# Side-chain changes at a nanobody interface with an Actinomycetes protein

Target, an unannotated protein from an Actinomycetes bacterium: MRGQVARLHAEDTGSELLTTGEAAALLGVSRQQVVDLCDEGQLPHSWAGKHRRLLRQDVETLALGNRRMTRDQTRSMLLAHAIAGRVAVDPEGSRTVARENLQRMLAAAPRGGARVWLQEWERLLDGSLIGLLSALTSPTPRSRELRQNNPFAGVLSEEERTAVLAASRDAGRR

Starting nanobody (VHH): QVQLQESGGGLVQAGGSLRLSCAASGSISIAFIMGWYRQAPGKQREFVAISVAGLPFVAGSVKGRFTISRDNAKNTVYLQMNSLEPEDTAVYYCNVVTVIGEYWGQGTQVTVSA

Here is the predicted structure of the unmutated complex.
């Protein structure tokens, strides 16, 4: 298997080979989600030793054509932007809710990496509105990690959250 | 590639109205998040409004005066600006966010004279 796969991807077809981490960044999802797509047969890949490699064109085609990966990514993106919208509508109220949540999150386990992100949220909540909104909406890997630890539970109403989730399902089917 | 075409800006007297539009075209079947930001000379870019899957969010400073809407069939977002004030003078930028990237229009000038 590896010889055949290596032969296919050893040829330079004018398309860049990506790691799962790089593909995750392009798709705006976790590395594990990329691995799951590979294992499920939804994302073509090859092996370089023990590591998966993906053609950029296949990753970009998935982002544009196959909506299963887009559905998960769309849900996360829509939720983050809706939260950012609500924060922009009512910065003081949203910060109050987020600070209360953050105190509970900091008081609870876990320790280590998640705590670093919670401390960063503490700084962001005390900073500019532009900085806060950028943290919620930026496509960078750092911002995605930050958002996975975000303190904005409850900022969206149940009606707003339901509308976002329904729309993410519809976008995935399209 | 997503391409954005903004229109509807211009000069208007205080109290007047303008409607901005931004059409997204290219390799995108749905623009999931579409909205408007603005920047006055010497100031930071500020949020005006976004539509997240049709759910509108409008900045408090323009709530009640500005309305965002979208036409998904045309991948177009609209900003209706009523009761315009000189403080609304700025370049207005269309913003579109997809799973593969964020795109900005070139901006359209809105000038509100006293």
């Amino acid at each position: 298997m590896r010889g055949q796969v290596a032969r296919l991807h050893a040829e330079d077809t004018g398309s860049e080979l990506l790691t799962t981490g790089e593909a995750a960044a392009l798709l705006g999802v976790s590395r594990q989600q990329v691995v799951d797509l590979c294992d499920e047969g939804q994302l073509p890949h090859s092996w370089a030793g023990k590591h998966r490699r993906l053609l950029r064109q296949d990753v970009e085609t998935l982002a544009l054509g196959n909506r299963r990966m887009t559905r998960d990514q769309t849900r996360s993106m829509l939720l983050a932007h809706a939260i950012a919208g609500r924060v922009a509508v009512d910065p003081e109220g949203s910060r109050t809710v987020a600070r209360e949540n953050l105190q509970r999150m900091l008081a609870a386990a876990p320790r280590g990496g998640a705590r670093v992100w919670l401390q960063e949220w503490e700084r962001l909540l005390d900073g500019s509105l532009i900085g806060l909104l950028s943290a919620l909406t930026s496509p960078t890997p750092r911002s995605r990690e930050l958002r996975q630890n975000n303190p904005f539970a409850g900022v969206l109403s149940e009606e707003e959250r339901t509308a976002v989730l329904a729309a993410s399902r519809d976008a995935g089917r399209r | 590639q997503v391409q954005l075409q903004e229109s509807g800006g211009g000069l208007v007297q205080a109290g007047g109205s303008l409607r901005l539009s931004c059409a997204a075209s290219g390799s995108i079947s749905i623009a999931f998040i579409m909205g408007w930001y603005r920047q006055a000379p010497g100031k930071q870019r500020e949020f005006v409004a976004i539509s997240v899957a049709g759910l509108p969010f409008v900045a408090g400073s323009v709530k009640g005066r500005f309305t965002i809407s979208r036409d998904n069939a045309k991948n177009t977002v609209y900003l209706q600006m009523n009761s315009l004030e000189p403080e609304d003078t700025a370049v207005y930028y269309c913003n579109v966010v997809t799973v593969i990237g964020e795109y900005w229009g070139q901006g359209t000038q809105v000038t509100v004279s006293a």

The site was mainly helical. With both chains numbered sequentially, binder F32 and I33 in CDR1 lay against target T74, M77, L78, H81 and A171. Binder V52 and F57 in CDR2 covered a stretch from target L78 to V89. All structures and binding effects described here were computed, and experiments would be needed to confirm them.

Each mutant was made from, and compared with, the best design so far, called the template. All changes were in the binder.

## CDR1 and the helical face

Changing I to V at position 33 and M to S at position 34 was predicted to improve binding. I33 had touched target M77, L78 and H81, whereas the shorter valine kept only H81. Position 34 made no steady contact before or after. The pose shifted, and binder V97 left target H81. These losses did not explain the gain, and neither change could be credited alone. Both entered the template.

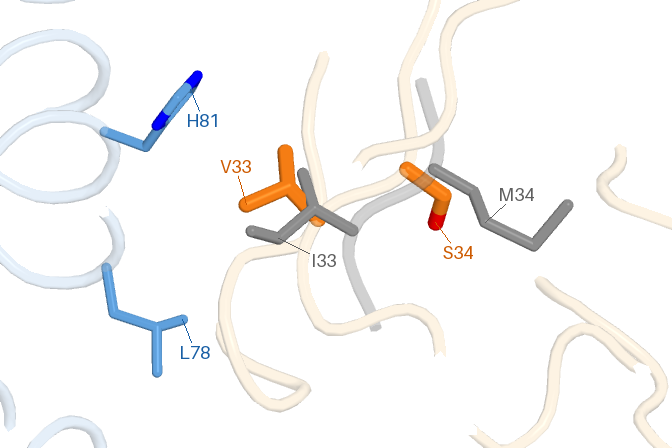
I to V at position 33 and M to S at position 34, with old side chains gray, new ones orange, and target L78 and H81 blue. Each close-up shows one of several predicted models, with close polar atoms joined by dashes; the text goes by what most predictions agree on, which may be fewer bonds.

G to F at position 26 was computed to be unfavorable, and the template was kept. Neither residue engaged the target, although binder I50 met target G85 as the pose shifted. The contacts gave no reason for the decline; CDR1 may have relied on glycine's flexibility.

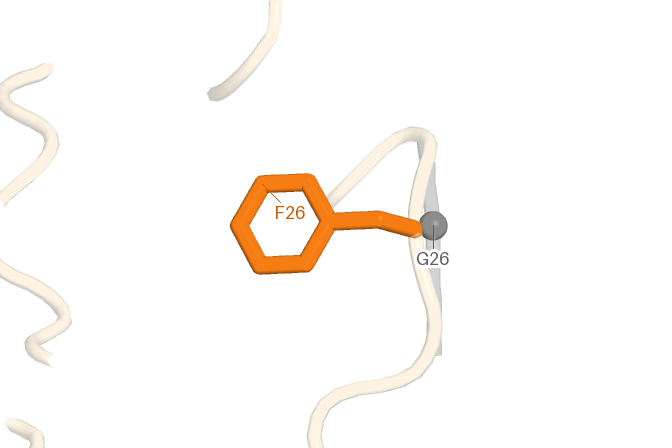
G to F at position 26, with no target residue close enough to draw.

## CDR2 and its surroundings

V to Y at position 58 was expected to hurt binding. Both side chains only grazed target V89, so the larger ring moved the pose without finding new packing.

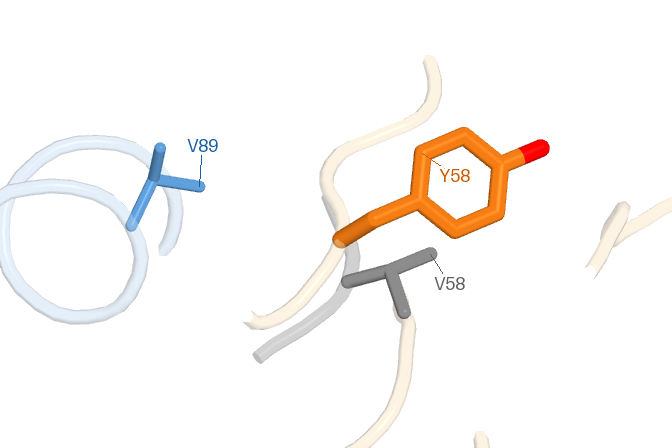
V to Y at position 58, beside target V89.

F to D at position 57 was predicted to impair binding severely. The phenyl ring had rested on target A82, G85, R86, V89 and E160, and the mutant could not be placed reliably. A short, charged side chain was probably a poor cover for the nonpolar surface around the small alanine and glycine.

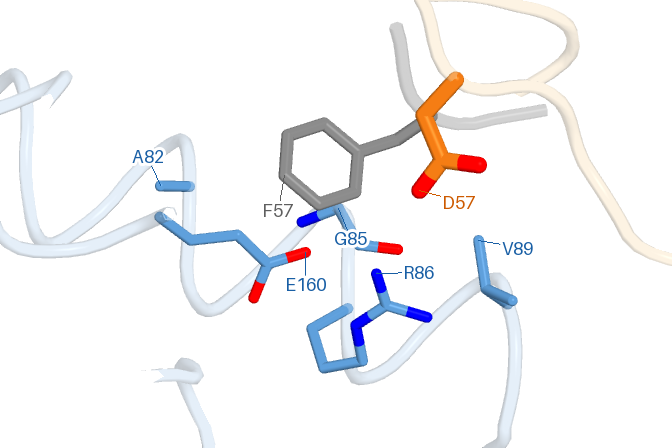
F to D at position 57, overlaid on the template pose with target A82, G85, R86, V89 and E160.

Pairing I to L at position 30 with F to N at position 57 was computed to be highly unfavorable. In the template, I30 had no steady contact, while F57 covered the patch around target G85. No dependable pose emerged. Loss of the ring was the likelier cause, given the aspartate result, but the two changes were not separated.

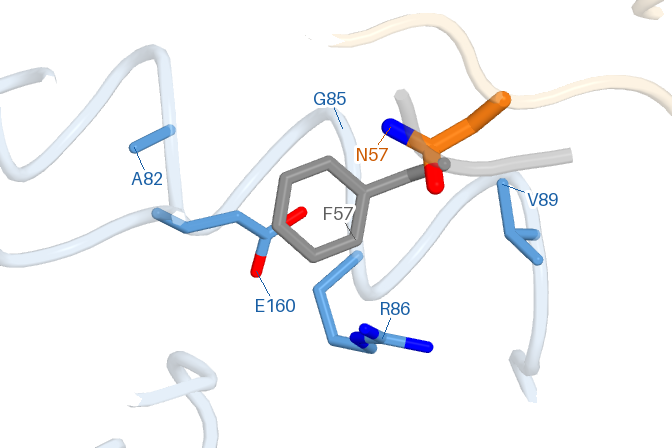
F to N at position 57, with target A82, G85, R86, V89 and E160.

G to S at position 54 was predicted to improve binding greatly. Neither residue made steady contact, but the pose shifted and more of the framework met the target. Binder Q39 packed against target S46, while binder R45 touched target L55 and formed a salt bridge with target D58. Serine may have acted indirectly, by restricting the shape of CDR2. This mutant became the template.

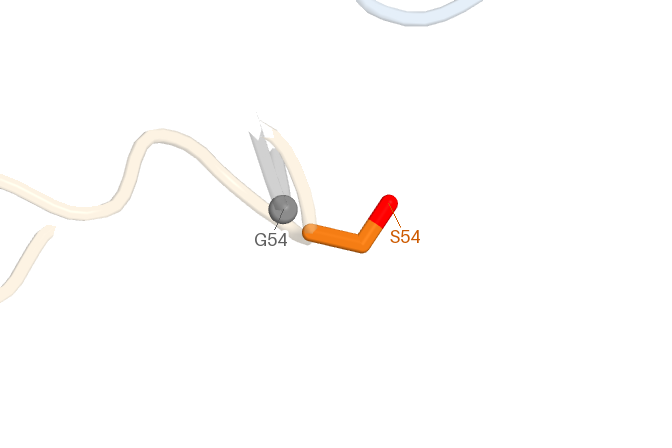
G to S at position 54, with no target residue within drawing range.

## CDR3 and the adjoining target loop

Together, I to L at position 100 and E to A at position 102 were expected to hurt binding substantially. I100 had touched target N66 and made a backbone hydrogen bond with target R67; leucine lay against target R68 instead. Alanine lost the glutamate's contact with target T61. Binder L55 reached target A163, but the Q39 and R45 framework contacts disappeared.

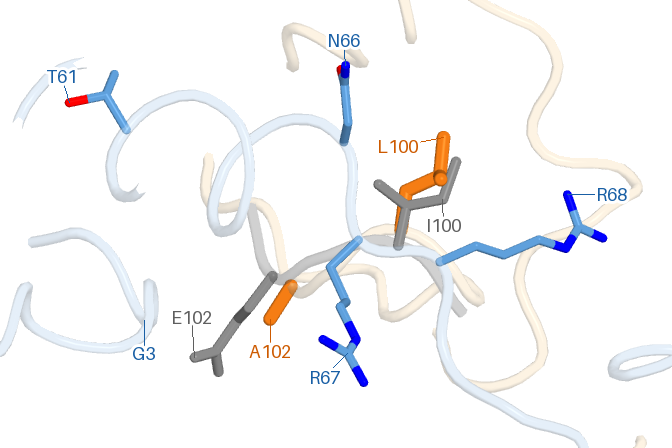
I to L at position 100 and E to A at position 102, with target T61, N66, R67 and R68.

V to A at position 97 was computed to be unfavorable. Alanine still touched target H81, but binder F32 moved from target L78 to M77, and binder Q39 and R45 lost their packing. Valine's extra bulk may have helped hold the nanobody's orientation.

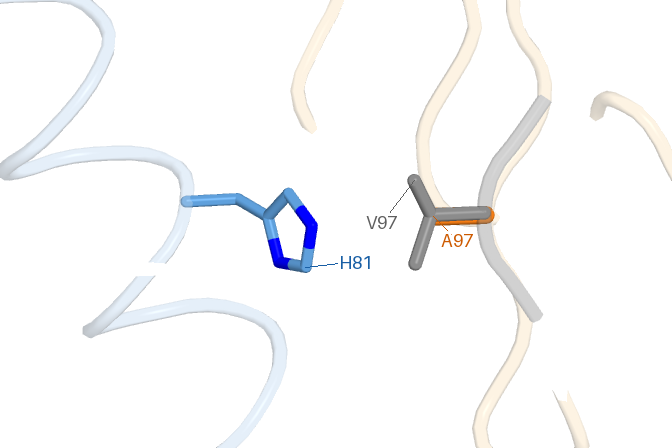
V to A at position 97, beside target H81.

Changing T to V at position 98 was predicted to impair binding sharply. Threonine had only brushed target M69, and valine made no steady contact. Binder F32 traded target A171 for M77, while binder Q39 and Q44 parted from target S46 and I130. Because the two side chains are similar in shape, the hydroxyl may have supported the loop's conformation.

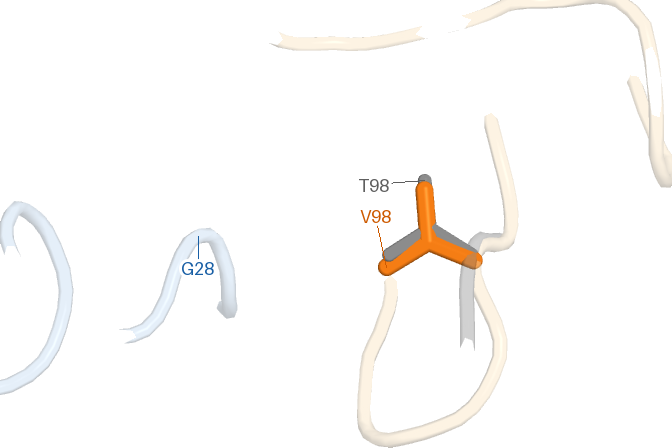
T to V at position 98, with target G28.

## Contacts across the helical face

The mutant with F to W at position 32 and I to F at position 100 was computed to be strongly unfavorable. Tryptophan retained target T74, L78 and A171 but lost M69. Position 100 again exchanged its contact with target N66 and bond to R67 for packing against R68, and the binder's Q39 and R45 contacts vanished. Either larger residue could have displaced the nanobody.

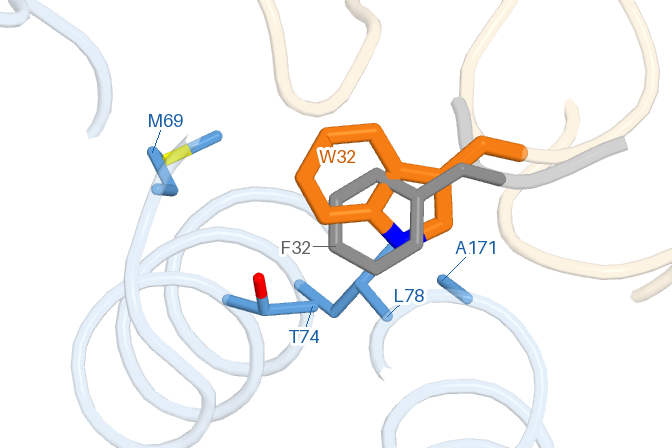
F to W at position 32, among target M69, T74, L78 and A171.

F to S at position 32 with F to T at position 57 was expected to hurt binding greatly. The rings had covered separate patches, around target T74 and G85, and with small polar residues in their place no reliable pose was found. Lost hydrophobic packing was the probable cause, with each position's share unknown.

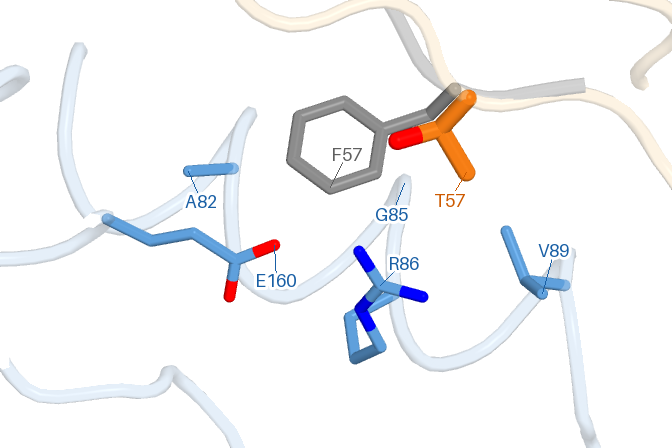
F to T at position 57, overlaid on the template pose with target A82, G85, R86, V89 and E160.

F to H at position 32 was predicted to impair binding. Histidine touched only target M77, giving up M69, T74, L78 and A171, and the binder's Q39 and R45 contacts were lost. The smaller, more polar ring appeared less suited to this largely nonpolar patch.

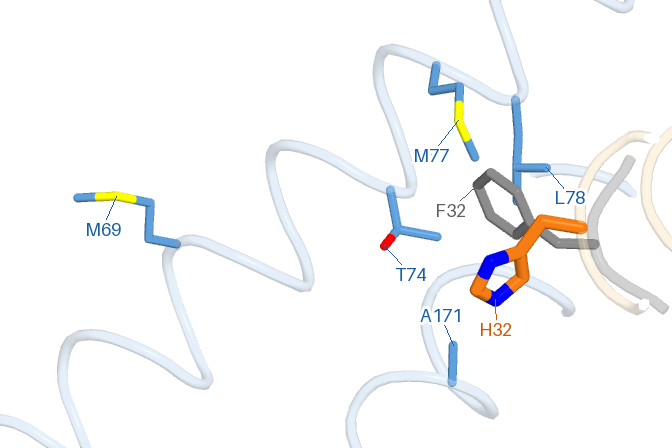
F to H at position 32, with target M69, T74, M77, L78 and A171.

Combining V to Y at position 52 with T to L at position 98 was computed to be very unfavorable. V52 had fitted against target L78, H81 and A82, while T98 skimmed target M69. The mutant had no trustworthy pose. Tyrosine may have crowded the helix, although replacing T98 alone had already been costly.

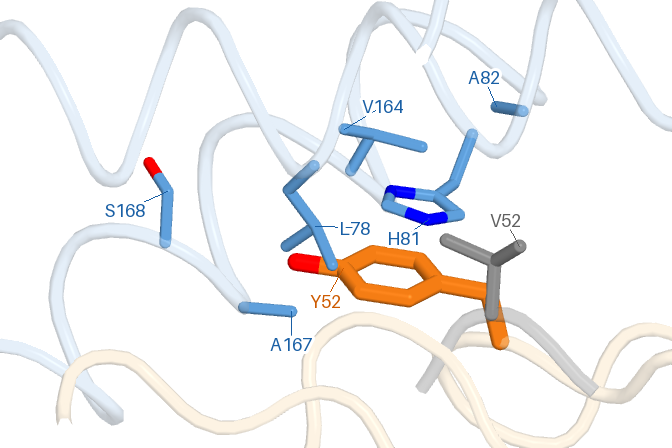
V to Y at position 52, overlaid on the template pose near target L78, H81, A82 and V164.

V to A at position 33 was expected to hurt binding badly. Alanine still contacted target H81, yet the nanobody adopted a different pose. A methyl group may have been too small to seat CDR1 as valine had.

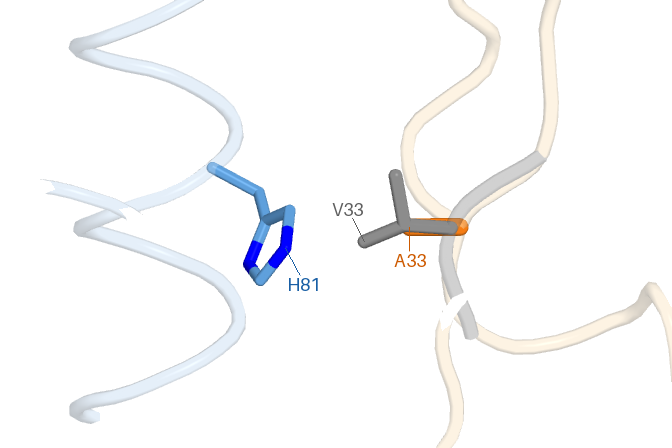
V to A at position 33, beside target H81.

With V to Y at position 52 and Y to D at position 103, binding was predicted to be severely impaired. The changes removed the valine lying against target L78, H81 and A82 and the tyrosine hydrogen-bonded to target N66. The complex could not be modelled with confidence. Crowding at position 52 was again plausible, but that change was never tested alone.

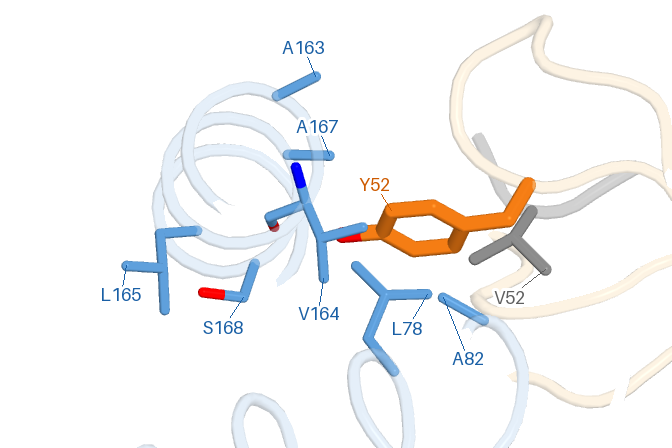
V to Y at position 52, overlaid on the template pose near target L78, A82, V164 and A167.

I to R at position 50 was computed to be highly unfavorable. Isoleucine had packed against target H81, and the arginine mutant found no convincing placement. A long, charged side chain was probably hard to bury against the helix.

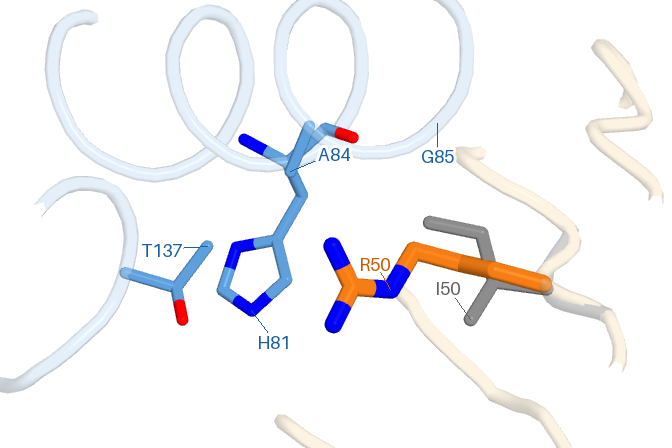
I to R at position 50, overlaid on the template pose with target H81, A84, G85 and T137.

Changing V to P at position 33 was expected to hurt binding severely. Valine had lain against target H81, whereas proline gave no reliable pose. Its constrained backbone and missing amide hydrogen may have distorted the end of CDR1.

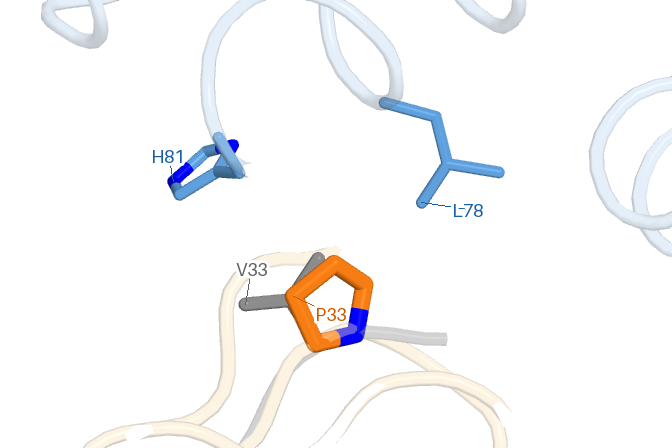
V to P at position 33, overlaid on the template pose with target L78 and H81.

F to Y at position 32 plus G to V at position 101 was predicted to impair binding greatly. Tyrosine kept target T74 and A171, gained M77 and hydrogen-bonded to the A171 backbone, but lost M69 and L78. Glycine had grazed target N66, while valine met target V29. The binder's Q39 and R45 contacts disappeared. The new contacts apparently did not offset the shifted pose, which either change could have caused.

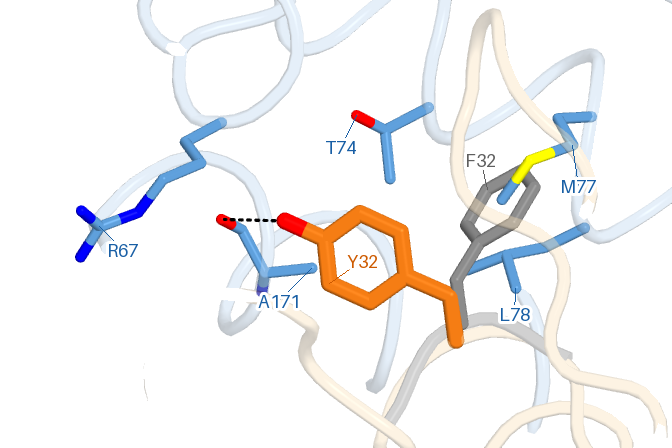
F to Y at position 32, with target R67, T74, M77, L78 and A171.

## The whole interface

The best design carried I to V at position 33, M to S at position 34 and G to S at position 54. It was predicted to bind far better than the starting nanobody, with a confidently modelled interface.

Final nanobody: QVQLQESGGGLVQAGGSLRLSCAASGSISIAFVSGWYRQAPGKQREFVAISVASLPFVAGSVKGRFTISRDNAKNTVYLQMNSLEPEDTAVYYCNVVTVIGEYWGQGTQVTVSA

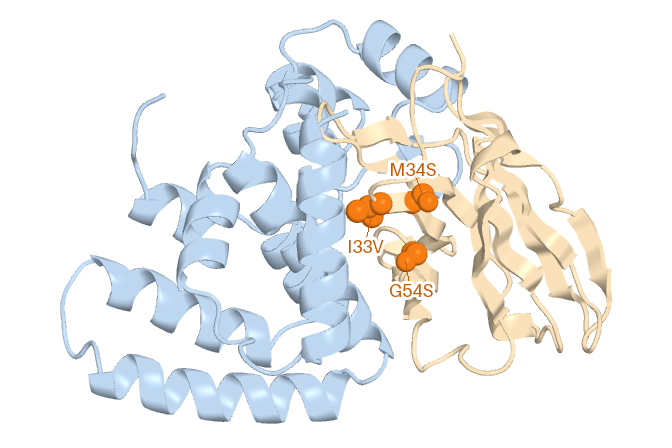
The final complex, with the target pale blue, the binder pale orange and side chains that differ from the start as orange spheres.

The predictions favored hydrophobic coverage of the target's helical face. This came from phenylalanines at binder positions 32 and 57, with branched aliphatic residues (V33, I50, V52 and V97) gathered around target H81. In CDR3, the favored design kept T98, backbone hydrogen bonds from V99 and I100 to target M69 and R67, and a hydrogen bond from Y103 to target N66. Serine at position 54 was preferred to glycine despite making no steady contact. It came with added framework contacts, including the salt bridge from binder R45 to target D58, which several poorer mutants lost.

The predictions argued against small polar or charged residues at position 57, arginine at 50, histidine at 32, alanine at 33 or 97, proline at 33 and valine at 98. Aromatic residues at the peripheral positions 26 and 58 were also disfavored. Larger rings at 32 and 52 and replacements of I100 looked unfavorable too, although that evidence came only from paired changes.